The binder covers a mostly helical surface of a bacterial co-chaperone DjlA N-terminal domain-containing protein. Tyrosines and aliphatic side chains line this surface, alongside charged residues and an acidic loop.

Target sequence: MSEQVKQTIALYNYIDESPYLSQSQAEKAREYARVGEWAISLEYICLCVASNLSKQNKHLTETEIKTLETLVAMVEEDEEDAFNHDYFKIVVDR

Starting binder, a 119-residue nanobody: QVQLVESGGGLVQAGGSLRLSCTASGRTLNPVVSAWFRQAPGKEREFLATVSWDGDMMYYMDSVKGRFTISRDKGKNTVYLQMDSLKPEDTAVYYCTARTRSGLGRRYWGQGTQVTVSS

Backbone model:
Amino acid sequence: MSEQVKQTIALYNYIDESPYLSQSQAEKAREYARVGEWAISLEYICLCVASNLSKQNKHLTETEIKTLETLVAMVEEDEEDAFNHDYFKIVVDR
Amino acid sequence: QVQLVESGGGLVQAGGSLRLSCTASGRTLNPVVSAWFRQAPGKEREFLATVSWDGDMMYYMDSVKGRFTISRDKGKNTVYLQMDSLKPEDTAVYYCTARTRSGLGRRYWGQGTQVTVSS
Repeated sequence: MSEQVKQTIALYNYIDESPYLSQSQAEKAREYARVGEWAISLEYICLCVASNLSKQNKHLTETEIKTLETLVAMVEEDEEDAFNHDYFKIVVDR
Repeated sequence: QVQLVESGGGLVQAGGSLRLSCTASGRTLNPVVSAWFRQAPGKEREFLATVSWDGDMMYYMDSVKGRFTISRDKGKNTVYLQMDSLKPEDTAVYYCTARTRSGLGRRYWGQGTQVTVSS
């Protein structure tokens, strides 16, 4: 299985299982992943999750943090266009 | 080819306000997320705030929450940072970034605009 296919599948699984994304947000995140914009998809996911958690005054569980951390590690491809880890921090450092 | 251009910086007294703008030059981008950073002399770059391009999702770091407001105008291809209740420690060069689908997934950075807050 190619690395590109693995990243897309990992993002889809996360999007499908997250209780923190609206249907519209999930659709957009899937579209970004489908067209090969994995780092962009994950940055968008993190922004949406962080904003929704903040509005609800909620925090991720430890298991949810580890799940997201694993996804971040899978989606980084190269240094110039890599996922910006500030988006991970805004989700988990709340 | 494509450049982000920040504007609206300057000198302001503590307690004052500034509105920064960040506009793409050259051609229209289709960004997904945009963000503001700042960097003071001798310090690491600091992430401040981010917004989704559809405009309904935003997040602020604690250092600026309640004082700064990020927004955007799709028609003008512009992202804004409204900065209120400015403090001397807000003195820095402010940069905007955008991550875009149509730009080969690239992150674009602006040149920066200086904000100086006097006591």

Numbering runs sequentially along each chain and follows no antibody scheme. All structures and binding outcomes here are predictions from a modeled interface, and none is measured. Each variant is compared with the parent sequence, meaning the best design up to that point.

## Variant 1: M58T

M58T would probably improve binding greatly. This CDR2 position hydrogen-bonds to target S51 through its backbone both before and after the mutation. Nearby, binder T50 replaces binder M57 in contacting target L47. The β-branched threonine may favor a suitable backbone shape, but the contacts alone do not explain so large a gain. M58T is carried forward.

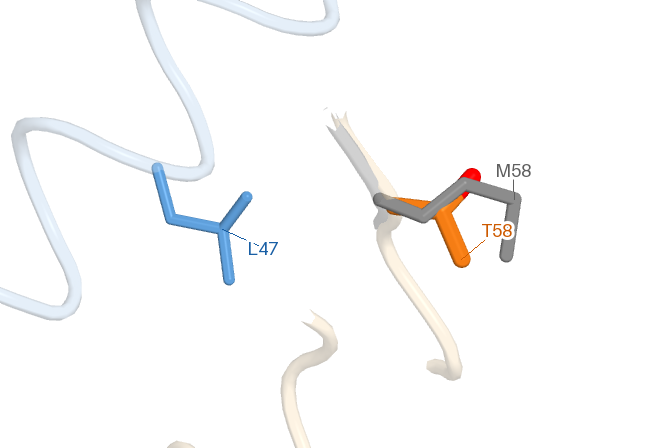
M58T near target L47, with the old side chain in gray, the new one in orange and the target in blue. In every panel, a dashed line is a polar contact in that particular model; the text follows the consensus of the predictions, so the two can differ.

## Variant 2: S52N

With S52N in place, the binder is predicted to fall far short of the parent sequence. The CDR2 serine rests against target Y44, whereas the asparagine variant cannot be placed reliably on the target. The larger amide may fit poorly beside that ring, so the serine stays.

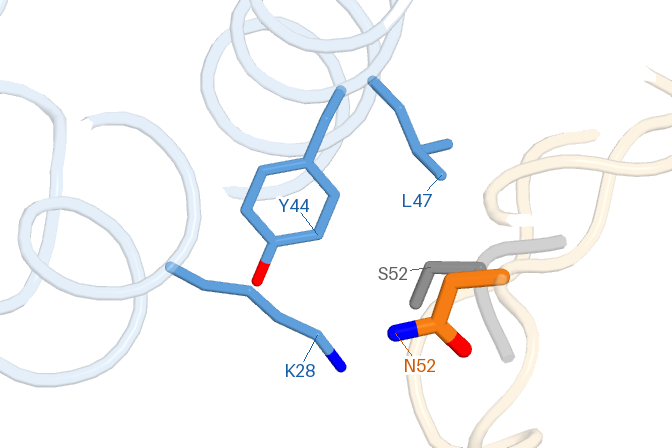
S52N with target K28, Y44 and L47.

## Variant 3: V33L, G55D, G105N

Combining V33L, G55D and G105N raises predicted affinity. In CDR1, position 33 trades contact with target Y87 for target E43. In CDR2, where glycine has no lasting contact, D55 meets target K28 and Y44 and hydrogen-bonds to the tyrosine. In CDR3, N105 gives up the glycine's faint contacts. Elsewhere, binder M57 regains target L47, and binder Y59 touches target S51 as binder T58 loses its bond there.

An aspartate beside a lysine and a hydroxyl is a plausible source of the gain, although no mutation is isolated. All three join the parent sequence.

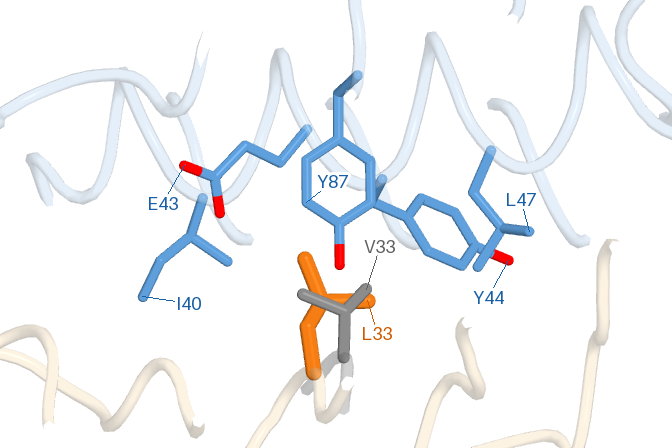
V33L with target I40, E43, Y44, L47 and Y87.

## Variant 4: M57V, Y59A

The computed effect of M57V with Y59A is better target engagement. Both CDR2 side chains shrink, yet V57 still lies against target L47 and C48, and A59 keeps target A50 and I90 while releasing S51. Binder L33 and F47 gain contact with target Y87, and binder T58 recovers its backbone bond, although links to target I40 and Y32 are lost elsewhere. The smaller pair may let this strand settle better against the helices. Both mutations are kept.

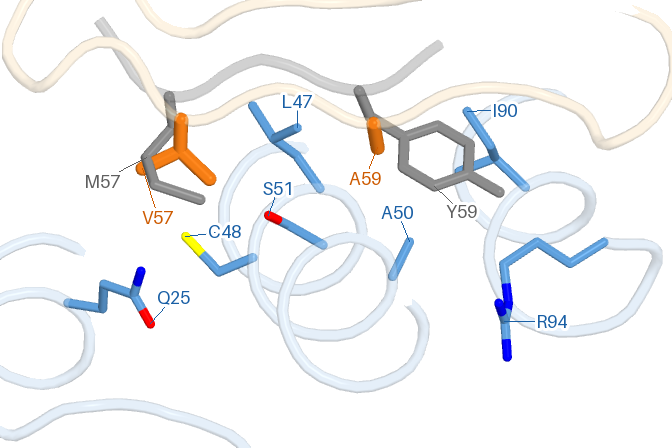
M57V and Y59A with target L47, C48, A50, S51 and I90.

## Variant 5: D54E, R107K

D54E with R107K is probably a neutral change. In CDR2, E54 still touches target K28 but loses the salt bridge. In CDR3, K107 keeps the hydrogen bond to the backbone of target A82 but no longer pairs with target E43. Neither salt bridge seems essential, and the parent sequence stands.

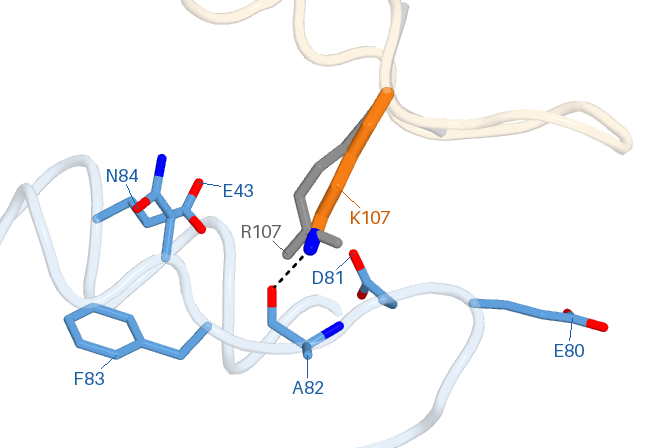
R107K with target E43 and the stretch from E80 to N84.

## Variant 6: S52N, V57P, A59Y

Given S52N, V57P and A59Y, the binder is expected to bind much less strongly. All three CDR2 positions keep their partners, and Y59 adds target R94. However, binder M61 and D62 lose target I90 and R94 respectively, and binder R107 loses its salt bridge. S52N is a likely contributor because it does badly alone, while proline may also strain the backbone. None is kept.

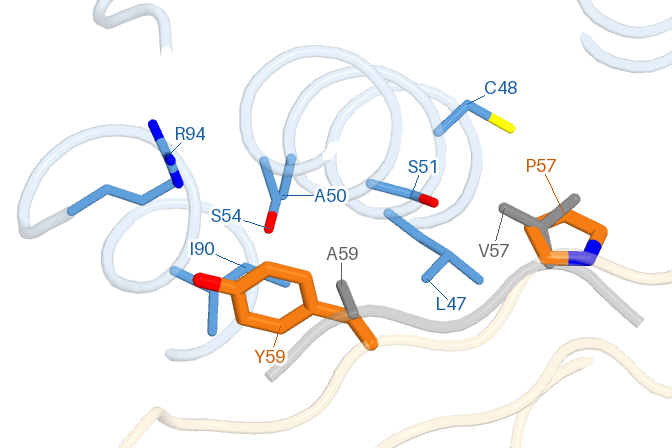
V57P and A59Y with target L47, C48, A50, I90 and R94.

## Variant 7: R101F

R101F would probably leave binding about where it is. The CDR3 arginine lies against target Y32, and phenylalanine keeps that contact while adding target E37 and I40. The wider contact brings no clear benefit, so the mutation is not adopted.

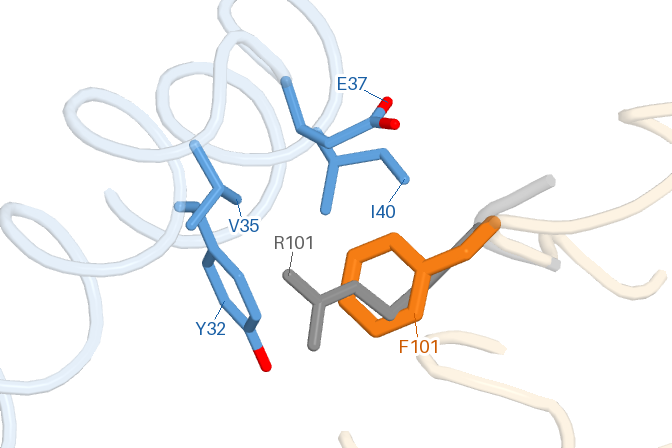
R101F with target Y32, V35, E37 and I40.

## Variant 8: T100L

With T100L, the modeled binder appears to match the parent sequence. Either side chain at this CDR3 position only grazes target I40, which probably leaves leucine little surface to bury. Threonine remains.

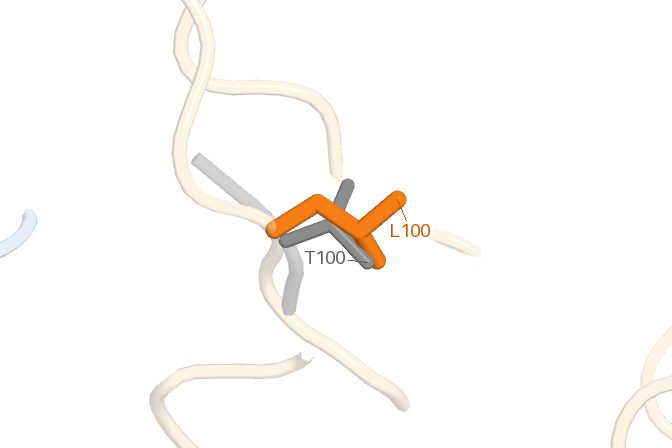
T100L, with no target residue near enough to be drawn.

## Variant 9: R99I, R101Y

R99I with R101Y leaves predicted affinity about level. In CDR3, I99 keeps target I40 and adds Y87, but gives up salt bridges to target E43 and D81. Binder Y101 extends from target Y32 to E37 and I40, while binder R107 loses both its polar links. New packing may offset the lost charge pairs, or those pairs may contribute little. Neither mutation is kept.

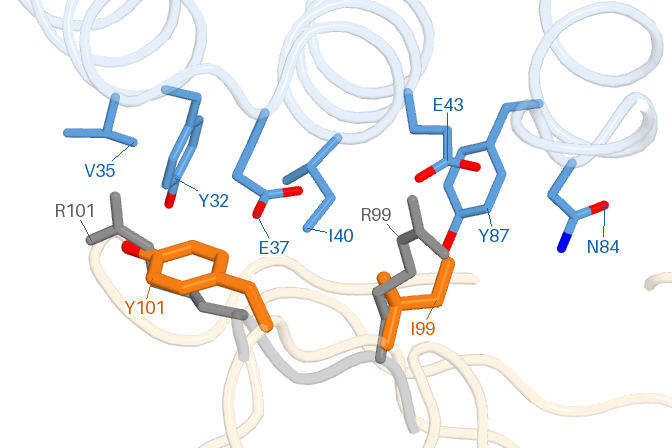
R99I and R101Y with target Y32, E37, I40, E43 and Y87.

## Variant 10: R107V

Computed engagement with R107V is comparable to that of the parent sequence. Valine forms no lasting contact in place of the arginine's bonds to target E43 and the A82 backbone. Those bonds may barely repay the cost of removing water from charged groups. The parent sequence is unchanged.

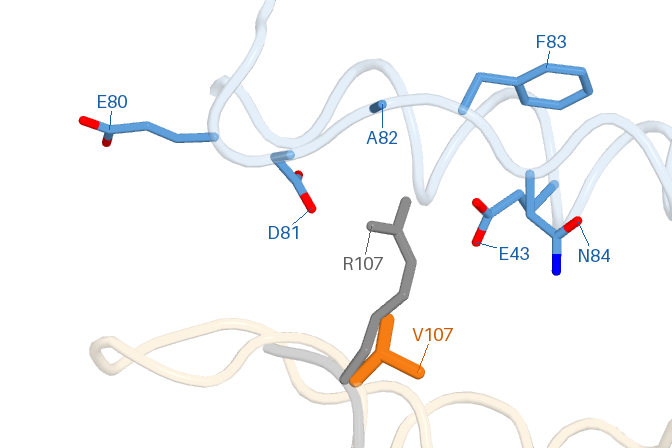
R107V with target E43, D81, A82 and N84.

## Variant 11: R99Y

R99Y is predicted to be neutral. The arginine's contacts with target I40, E43 and D81 give way to packing against target N84 and Y87, with a hydrogen bond to N84. Binder R107 also loses its salt bridge, again suggesting that the acidic patch does not require charge pairing. The mutation is set aside.

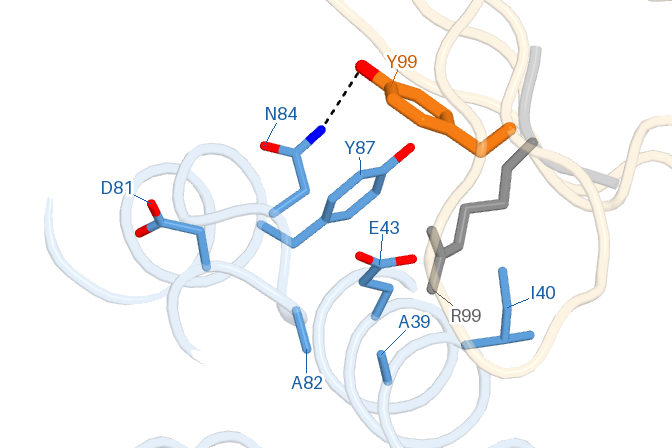
R99Y with target I40, E43, D81, N84 and Y87.

## Variant 12: T50R

If the binder carries T50R, it is expected to bind far more weakly. The CDR2 threonine sits against target L47 and Y87 and hydrogen-bonds to the latter, while the arginine variant yields no dependable bound structure. A long, charged side chain probably cannot fit this largely nonpolar site. Threonine stays.

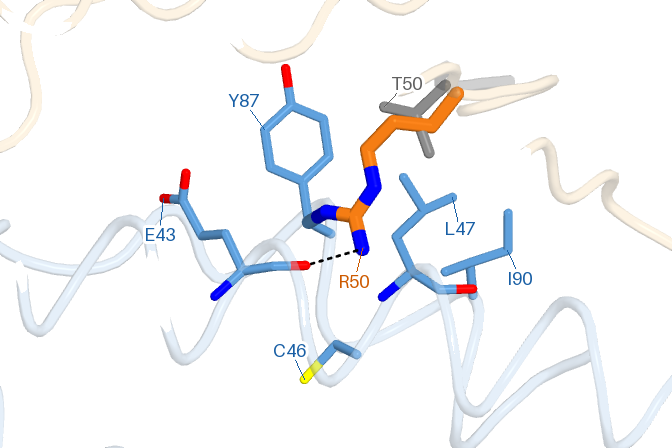
T50R with target E43, C46, L47, Y87 and I90.

## Variant 13: R107I

R107I would probably have little effect on binding. Isoleucine merely brushes target N84 and loses the bonds to target E43 and A82, while binder N105 picks up target I40. As with valine, the arginine seems dispensable, but there is no gain to carry forward.

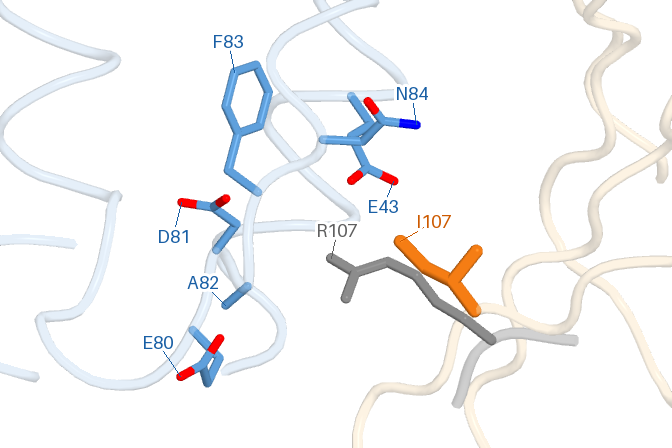
R107I with target E43, A82, F83 and N84.

## Variant 14: S52Y, A59I, R101S

With S52Y, A59I and R101S, the binder is predicted to underperform the parent sequence, and it shifts on the target. Binder Y52 spreads beyond target Y44 to K28, Y32 and L47, while binder I59 leaves target A50 and I90 for Y44 and L47. Binder S101 loses target Y32, and binder L33 loses target E43 and Y87. The bulky ring at position 52 may force the move, though the three effects cannot be separated. All are discarded.

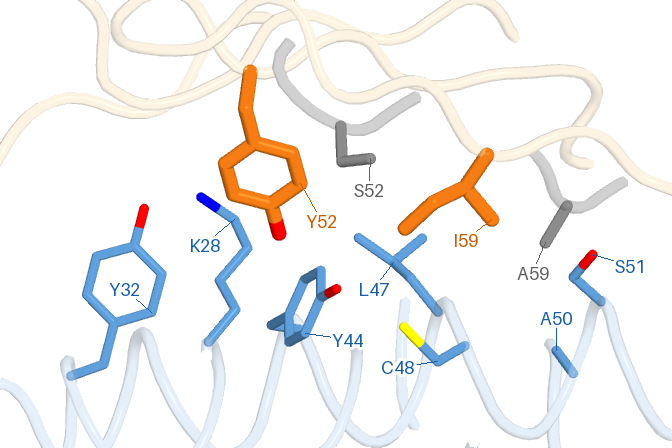
S52Y and A59I with target K28, Y32, Y44, L47 and A50.

## Variant 15: L29V, S52R, A59Y

Together, L29V, S52R and A59Y sharply lower predicted affinity, and no reliable complex emerges. In the parent sequence, CDR1 residue L29 has no stable target contact, binder S52 meets target Y44, and binder A59 meets target A50 and I90. Earlier results make crowding at position 52 the leading suspect. None is retained.

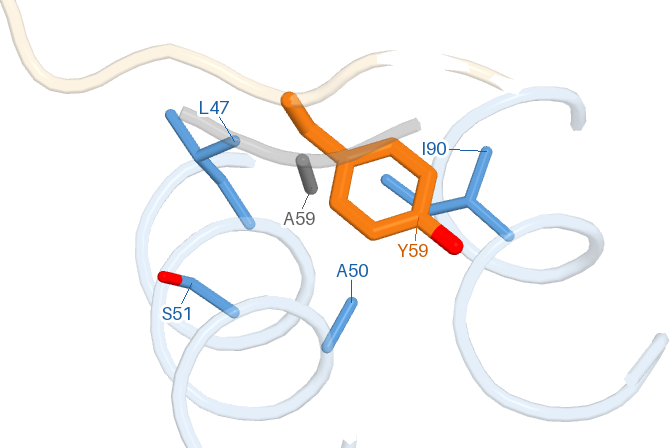
A59Y with target L47, A50, S51 and I90.

## Variant 16: S52R, D55L

The modeled effect of S52R with D55L is greatly reduced engagement, again without a trustworthy placement. Both original side chains contact target Y44, and the aspartate also touches target K28. Arginine may crowd the ring, and leucine cannot supply the aspartate's hydrogen bond to it. Either could contribute, and the pair is dropped.

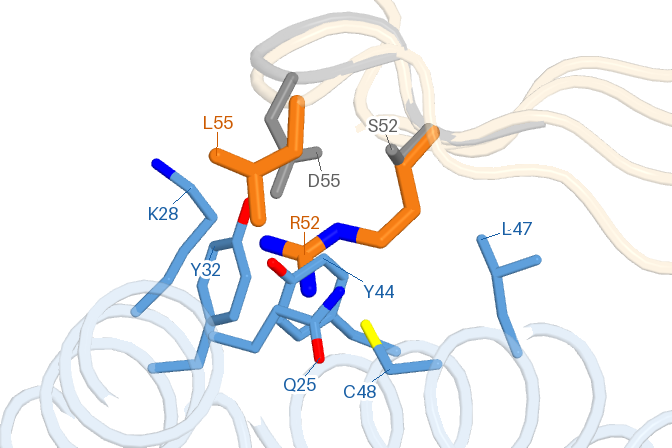
S52R and D55L laid onto the parent's pose, with target K28, Y32, Y44 and L47.

## Variant 17: A59W, T100Y

A59W with T100Y is probably neutral. Binder W59 keeps target A50 and I90 and adds S51, S54 and R94, while binder Y100 only skims target E37 and I40. Nearby CDR3 residues gain contacts with target E37, but binder L33, F37 and F47 lose target Y87, D86 and I90 respectively. Position 59 can apparently hold a large ring, with gains and losses perhaps canceling. Neither mutation is kept.

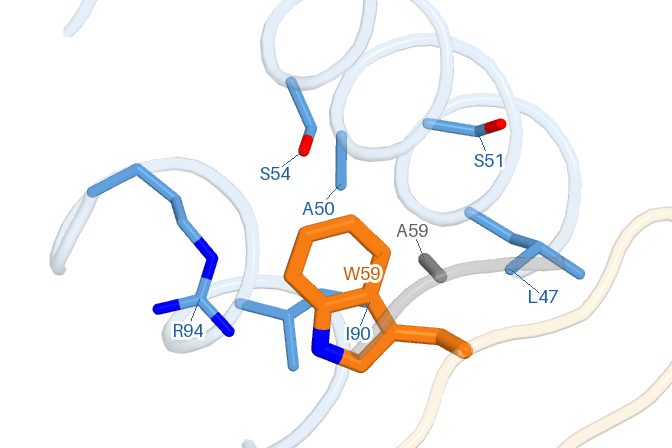
A59W with target A50, S51, S54, I90 and R94.

## The resulting design

The best design overall is variant 4, which carries V33L, G55D, M57V, M58T, Y59A and G105N. It is predicted to bind far better than the starting nanobody, and its interface is modeled with confidence.

Final sequence: QVQLVESGGGLVQAGGSLRLSCTASGRTLNPVLSAWFRQAPGKEREFLATVSWDDDVTAYMDSVKGRFTISRDKGKNTVYLQMDSLKPEDTAVYYCTARTRSGLNRRYWGQGTQVTVSS

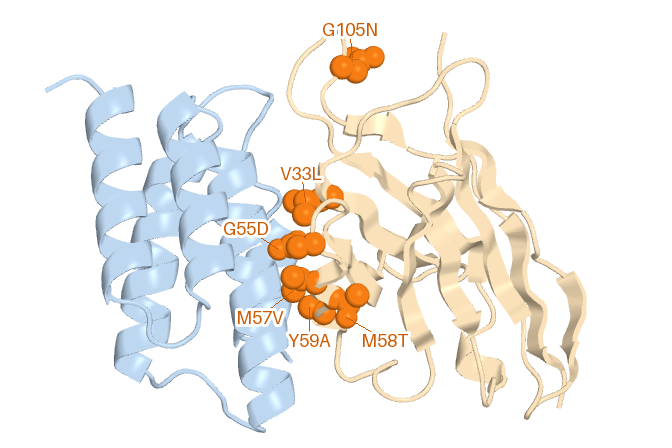
The final complex, with the target in pale blue, the binder in pale orange and side chains that differ from the start as orange spheres.

The predictions favor a compact CDR2 against target Y44, L47 and Y87. On the binder, that means threonine at 50 to pack and hydrogen-bond with target Y87, a small serine at 52, and threonine at 58, the only gain traced to a single mutation. Binder D55, a hydrogen-bond partner for target Y44, and the aliphatic binder residues L33, V57 and A59 are favored as parts of combinations. The framework rings F37 and F47 together cover target D86, Y87 and I90, though neither is tested by mutation.

CDR3 is more permissive. Binder positions 99, 100, 101 and 107 accept quite different side chains, and neither extra packing nor lost salt bridges there clearly changes predicted binding. The changes to avoid are arginine at binder position 50 and larger residues at 52, where every variant carrying asparagine, tyrosine or arginine is predicted to bind worse.